A tryptophan set on a β-strand, with a loop methionine and several helical aromatics nearby, marks this binding site on the ribosomal silencing factor RsfS from Clostridiaceae. The binder is a 65-residue miniprotein that lays two helices against it.

The target sequence is: METKQSIDHLMKEIVNHIEEKQGDETVVLNLQDISSMCDYFIISSASSERQLKSIADEIRDGLEEKNIFPNHVEGMREARWILLDYGDIVIHLFLKEDREYYGLETIWKDAPVVNIDTL

The starting binder is: MSSRELKRLFFEVLRLAVETGPKEDVEEVWYTFPEAEKKGLSEEEIKKLMEKLEKKFEEKIKAMQ

Structure prediction before any mutation:
């Protein structure tokens, strides 16, 4: 019932957490017509492993205050590609060079980009 | 329920592919899932594809040790 509106608010909150920790080149992709995997990817990057881990912790702590917990978390130890699976939203946090190397946005190039300012 | 479990398997296989090293292994995982969905494969057929990749990458990682 409130799922669509709740997802939009959740995405806004996640992006705000990323921006508060100076996440770089944040992009939201709409996967709804592309794959059943999730509704949205949120992709961002950082210049250091410490900064990347800080972004991930900020997201997790902020959502935890609302009793929102991830289904799956990967990559926190190495902090080169951190994946936070919140069900309908999957967050990918990369070191800049690893973002270019894996090319996730090219793989998913058919997914429409969501205008973050309109959330 | 089975979709959630399939998604979990997908992410676990993706992480194994990262551990092997070559980005081609990661790309294989990323392309296999949505291409299978486009072809209309069932969840069980997609699961079998993911399990096949899982075994492949586990053996590859073991050989690296």
């Amino acid at each position: 019932m409130e799922t669509k509106q709740s997802i939009d608010h959740l995405m806004k909150e996640i992006v705000n957490h990323i921006e508060e920790k100076q996440g770089d080149e944040t992009v939201v992709l709409n996967l709804q017509d592309i794959s059943s995997m999730c509704d949205y990817f949120i992709i961002s990057s950082a210049s250091s492993e410490r900064q990347l881990k800080s972004i991930a912790d900020e997201i997790r702590d902020g959502l935890e205050e609302k009793n929102i917990f991830p289904n799956h978390v990967e990559g926190m130890r190495e902090a080169r590609w951190i994946l936070l699976d919140y069900g309908d939203i999957v967050i990918h946090l990369f070191l800049k060079e690893d973002r270019e190397y894996y090319g996730l946005e090219t793989i998913w190039k058919d997914a429409p980009v969501v205008n973050i300012d309109t959330l | 329920m089975s979709s959630r479990e399939l998604k979990r398997l997908f992410f676990e296989v993706l992480r194994l592919a990262v551990e092997t090293g070559p980005k081609e292994d990661v790309e294989e995982v990323w392309y296999t899932f949505p291409e299978a969905e486009k072809k209309g494969l069932s969840e069980e057929e997609i699961k079998k594809l993911m399990e096949k990749l899982e075994k492949k990458f586990e053996e590859k990682i073991k050989a690296m040790q």

Every effect described here is judged from a predicted interface, so structures and outcomes alike are computed, not measured.

At the start, the binder's first helix crosses the target's strands, with Phe11 resting against them. From the second helix, binder Trp30 reaches in among target Met37, Phe41, Trp81, His92, Leu104, Ile107 and Trp108. Each mutant is made from, and compared with, the best sequence so far, which we call the working design.

The first mutation is Phe33 to His, in the binder's second helix, where the phenyl ring lies against target Met37. The binder with this change is predicted to underperform the working design. The mutant cannot be placed on the target reliably, so there are no new contacts to inspect. A smaller, more polar ring may simply be a poor partner for methionine.

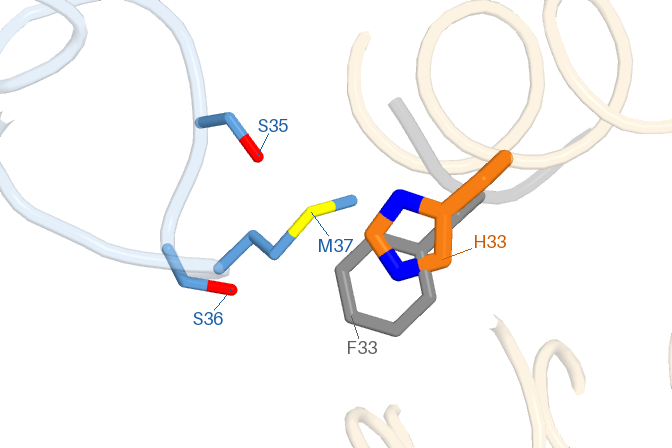
Binder Phe33 to His near target Ser35, Ser36 and Met37, with the old side chain in gray, the new one in orange and target residues in blue. These views use one predicted model apiece and draw its polar contacts as dashes; the discussion ignores those that don't recur across predictions.

Leu41 to Lys alters a binder loop residue that has no lasting contact with the target. Once it is made, the binder is expected to grip about as tightly as the working design does. The lysine also stays clear of the target. Elsewhere, the backbone of binder Gly21 gains a hydrogen bond to target Tyr101, to no evident benefit, and Leu41 stays.

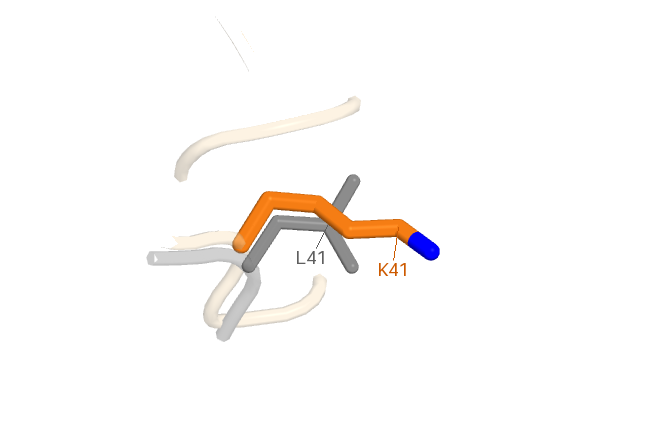
Binder Leu41 to Lys, with no target residue close enough to be drawn.

Phe11 to Tyr adds a hydroxyl to the first-helix ring that sits among target Met37, His72, Leu83, Asp85 and Val90. The computed effect on binding is neutral. The tyrosine hydrogen-bonds to Asp85 but gives up Met37 and Val90, and binder Trp30 also loses touch with Met37. The polar gain probably just offsets the lost packing, and the phenylalanine is retained.

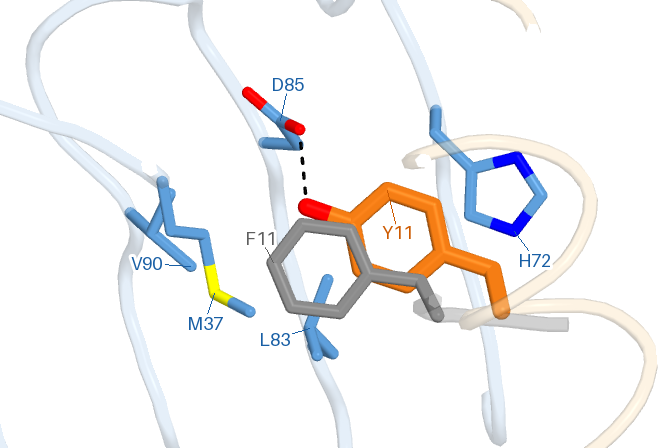
Binder Phe11 to Tyr, with target Met37, His72, Leu83, Asp85 and Val90.

One turn along that helix, Arg15 to Phe replaces a side chain that leans on target Glu74 and forms a salt bridge with it. This mutant is predicted to outbind the working design by a wide margin. The ring still touches Glu74 and extends over target Gly75, Trp81 and Leu83, while binder Arg8 comes against target His72. Glycine leaves room on the surface, and covering that spot and the hydrophobic side chains beside it is plausibly worth much more than an exposed ion pair. Phe15 is carried forward.

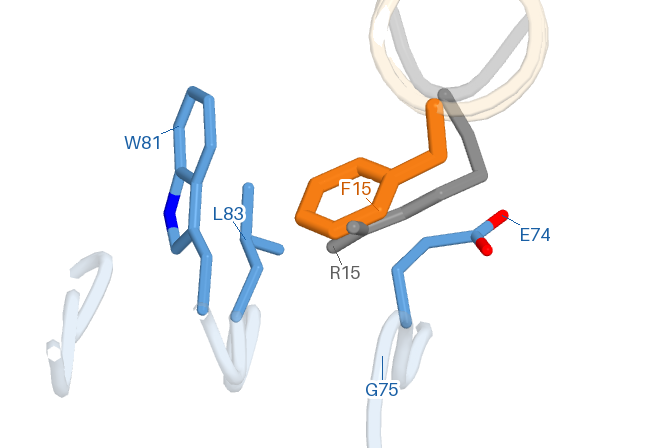
Binder Arg15 to Phe, with target Glu74, Gly75, Trp81 and Leu83.

Ser2 to Ile falls in the binder's N-terminal loop, where the serine has no settled partner on the target. With this mutation, the binder is expected to hold on more tightly than the working design. Ile2 lies against target Ser36, their backbones share a hydrogen bond, and binder Met1 now meets target Cys38. A β-branched residue favors an extended backbone, which may help the terminus line up along this target loop. Ile2 joins Phe15 in the working design.

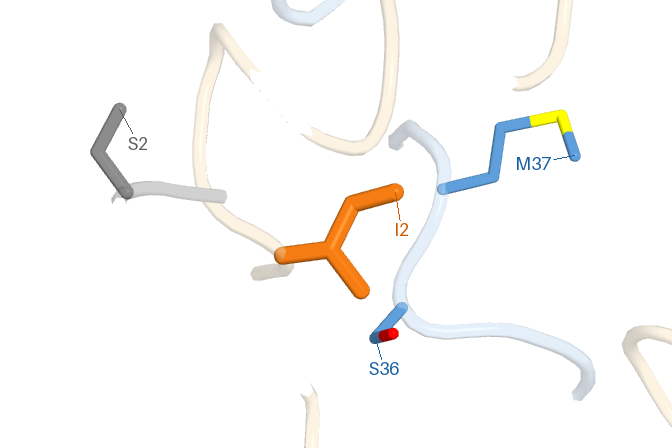
Binder Ser2 to Ile beside target Ser36 and Met37, with the old binder laid onto the new pose.

Lys23 to Arg sits early in the binder's second helix, where the lysine rests on target Tyr101 and Tyr102 and its backbone hydrogen-bonds to Tyr101. The prediction for binding comes out neutral. Arginine preserves all of this and adds a hydrogen bond to the Tyr101 backbone. Either long, positively charged side chain seems to suit these rings, so Lys23 remains.

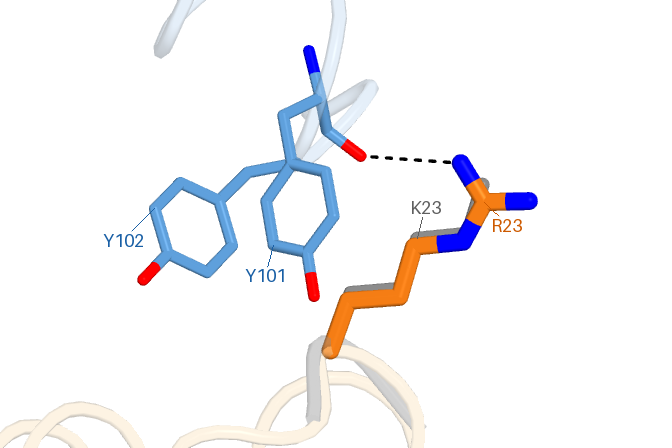
Binder Lys23 to Arg, with target Tyr101 and Tyr102.

Further along the second helix comes Pro34 to Leu. The proline touches target Trp108 in the starting complex but makes no consistent contact in the working design. The binder with leucine outbinds the working design in the prediction. Leu34 reaches Trp108, giving the indole an aliphatic partner, and replacing proline restores a backbone amide hydrogen that may steady the helix. Either effect could contribute, and Leu34 is kept alongside Ile2 and Phe15.

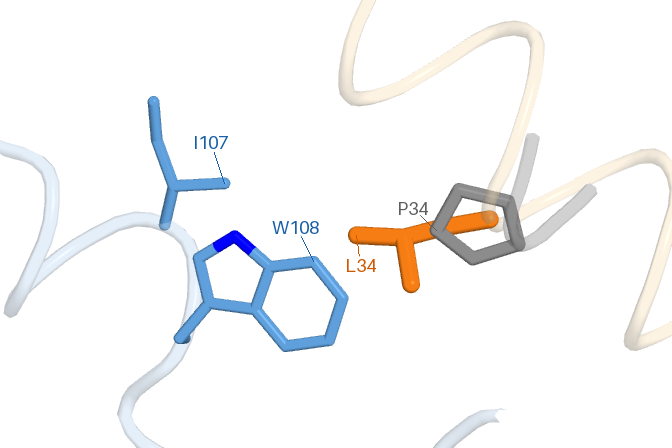
Binder Pro34 to Leu, with target Ile107 and Trp108.

Lys7 to Arg changes a first-helix residue that lies along target Met37, hydrogen-bonds to the backbones of Met37 and Gly87, and pairs with the charge of Asp85. After the swap, the modelled grip is about as tight as that of the working design. Arginine retains the salt bridge and touches Met37 and Gly87, but without the hydrogen bonds. Binder Phe11, Gly21 and Trp30 also lose their respective contacts with target His72, Tyr101 and Met37. These interactions appear dispensable in this setting, but nothing is gained and the lysine stays.

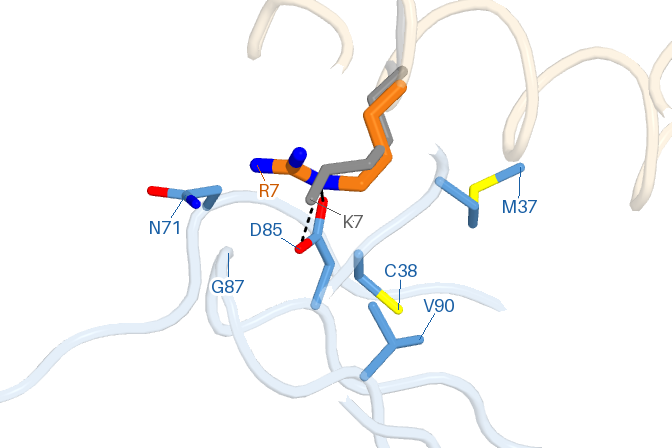
Binder Lys7 to Arg, with target Met37, Cys38, Asn71, Asp85, Gly87 and Val90.

Phe10 to Trp enlarges a first-helix ring that flanks target Met37. Its predicted effect on binding is unfavorable. Tryptophan touches the same methionine, so the contacts do not explain the drop. The larger indole may be harder to accommodate, and the mutation is set aside.

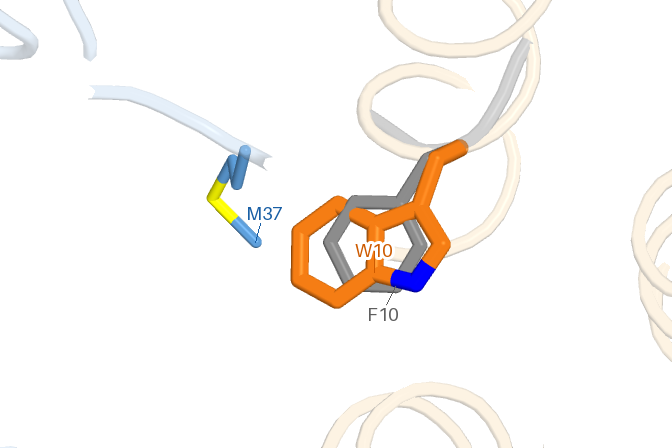
Binder Phe10 to Trp, with target Met37.

Phe33 to Tyr returns to the second-helix ring beside target Met37. This mutant is predicted to match the working design. Tyrosine maintains the methionine contact, although binder Glu37 loses a hydrogen bond to target Ser36. Taken with the histidine mutant, this suggests that the position prefers a six-membered aromatic ring and tolerates a hydroxyl on it. Phe33 is left in place.

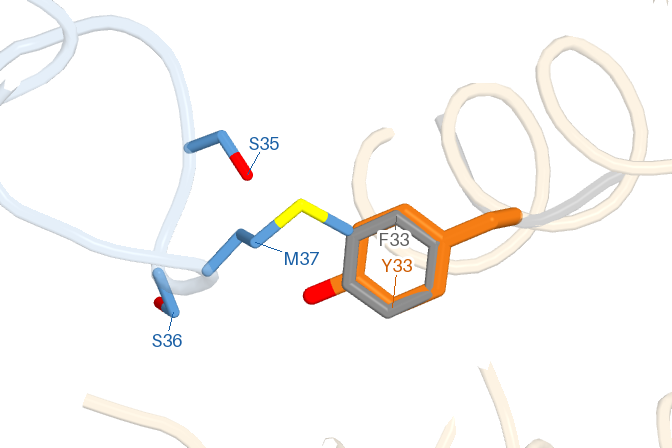
Binder Phe33 to Tyr, with target Ser35, Ser36 and Met37.

Leu14 to Lys introduces a charge where the binder's first helix meets target Trp81. Once it is made, the binder is expected to grip more loosely than the working design does. Lysine still touches Trp81, and binder Val18 gains contact with target Tyr102, but binder Glu12 now lies near the similarly charged target Glu74. The likely costs are that repulsion and the partial burial of an amino group in a hydrophobic spot. The leucine is retained.

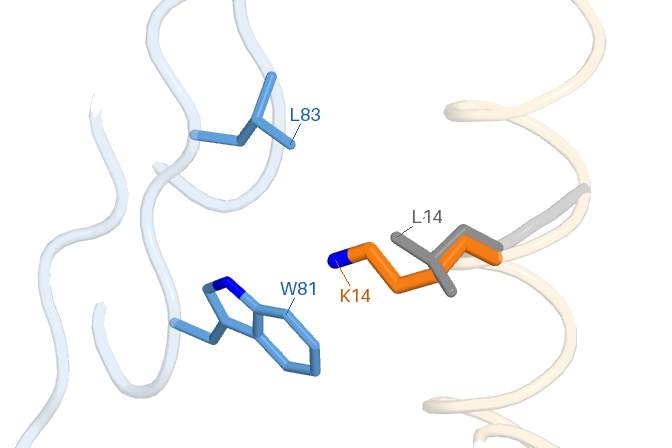
Binder Leu14 to Lys, with target Trp81 and Leu83.

Met1 to Arg changes the binder's first residue, which rests against target Cys38. The computed verdict is neutral. Arginine holds that contact and adds salt bridges to target Asp39 and Asp88. On a mobile, solvated chain end, such pairs probably do little more than repay the cost of shedding water and fixing the side chain. Met1 stays.

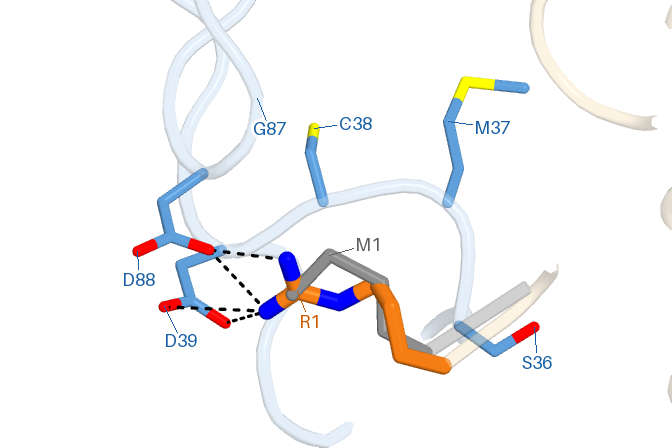
Binder Met1 to Arg, with target Ser36, Met37, Cys38, Asp39, Gly87 and Asp88.

Lys7 to Leu puts a plain hydrocarbon where the binder's lysine engages target Asp85 and the backbones of Met37 and Gly87. The binder with leucine is modelled as equal to the working design, and the change is not adopted. Only the packing against Met37 survives. The lysine's polar network apparently brings little net gain, perhaps because water serves those groups nearly as well.

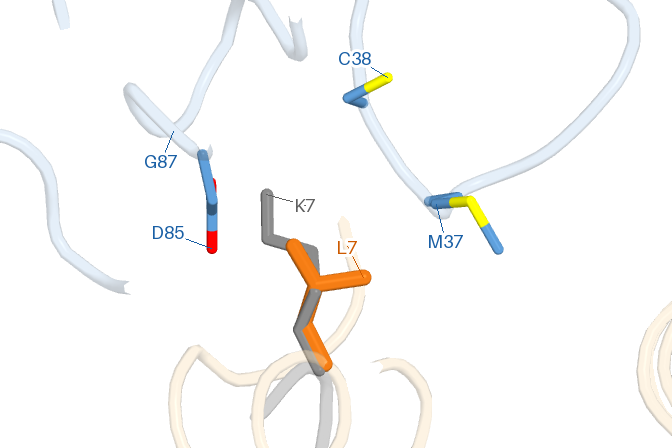
Binder Lys7 to Leu, with target Met37, Cys38, Asp85 and Gly87.

Lys7 to Thr exchanges the same lysine, with its links to target Met37, Asp85 and Gly87, for a short polar residue. With threonine in place, the predicted hold is about as firm as the working design's. It only grazes Met37 and Asp85, and binder Phe11 slips away from target His72. Even close packing seems optional at this position, though the working design keeps its lysine.

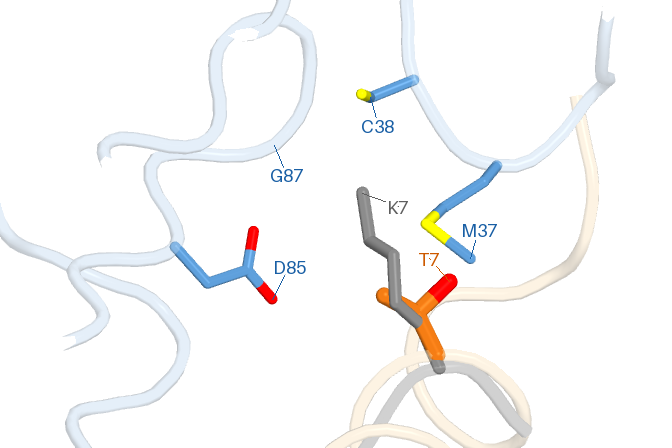
Binder Lys7 to Thr, with target Met37, Cys38, Asp85 and Gly87.

Gly21 to Leu adds a side chain in the loop between the binder's two contact helices, where the glycine backbone hydrogen-bonds to target Tyr101. The effect on binding is predicted to be neutral. Leucine finds no stable contact, the hydrogen bond goes, and binder Glu19 comes close to the negative charge of target Glu74. The contacts do not show why this costs nothing, though the bond also made no evident difference when it appeared in the Leu41 mutant. Gly21 remains.

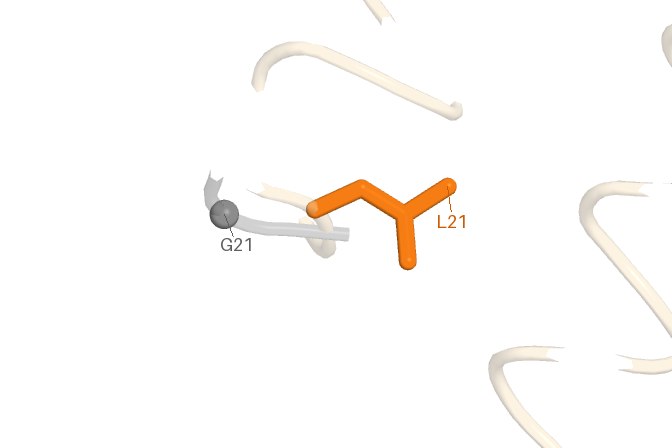
Binder Gly21 to Leu, with no target residue near enough to be shown.

Phe10 to Ile trades the first-helix ring next to target Met37 for a branched aliphatic group. This binder is predicted to be on a par with the working design. Isoleucine still meets Met37, binder Val18 picks up target Tyr102, and binder Glu12 loses a contact with target His72. Given the tryptophan result, moderate hydrophobic bulk seems to matter more here than aromaticity. Phe10 is kept.

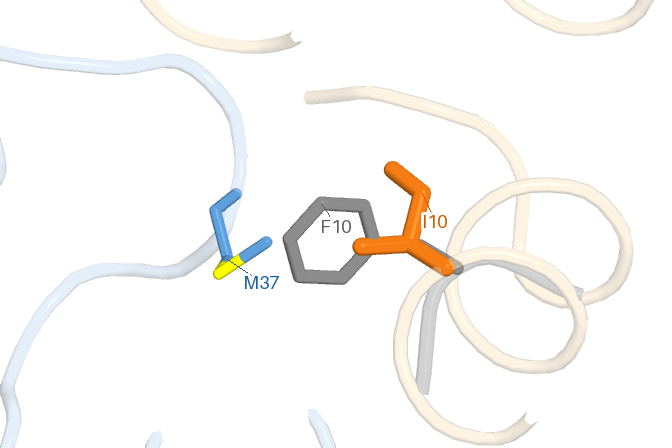
Binder Phe10 to Ile, with target Met37.

Lys7 to Tyr places an aromatic ring where the binder's lysine bridges target Met37, Gly87 and Asp85. Once this is done, the computed grip is looser than the working design's. Tyrosine lies against target Ser36 and Met37 and hydrogen-bonds to both, while binder Met1 leaves Cys38 and binder Ile2 loses its packing and backbone bond with Ser36. Since leucine and threonine forgo the salt bridge without penalty, the likelier cause is that the ring displaces the binder's N-terminus from the target loop. The mutation is dropped.

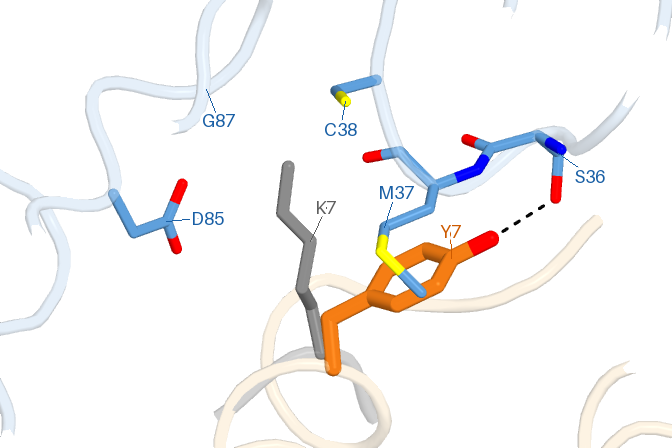
Binder Lys7 to Tyr, with target Ser36, Met37, Cys38, Asp85 and Gly87.

The best design overall carries Ser2 to Ile, Arg15 to Phe and Pro34 to Leu. Its interface is modelled with confidence, and it is predicted to bind far better than the starting binder.

Its sequence is: MISRELKRLFFEVLFLAVETGPKEDVEEVWYTFLEAEKKGLSEEEIKKLMEKLEKKFEEKIKAMQ

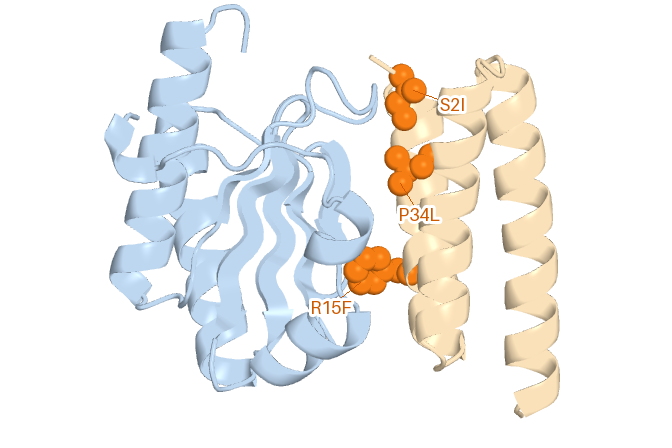
The whole final complex, with the target in pale blue, the binder in pale orange and the side chains that differ from the start as orange spheres.

What the predictions favor on this target is hydrophobic coverage of the strand surface around Trp81 and Leu83, the loop around Met37, and the helical Trp108. On the binder, that means above all a phenyl ring at position 15, along with leucine at 34 and an isoleucine at 2 that lies along target Ser36. Position 14 does better with leucine than with a charge, position 10 takes a medium-sized hydrophobe, and positions 11 and 33 accept phenylalanine or tyrosine. Binder Trp30 sits at the heart of the modelled interface, but it is never mutated, so its importance is inferred from its contacts alone.

Extra salt bridges and hydrogen bonds from binder positions 1 and 23 bring no predicted gain, and position 7 can do without its own. The changes to avoid are lysine against target Trp81, histidine at binder position 33, tryptophan at 10, and a tyrosine at 7 that appears to compete with the binder's own N-terminus for the target loop.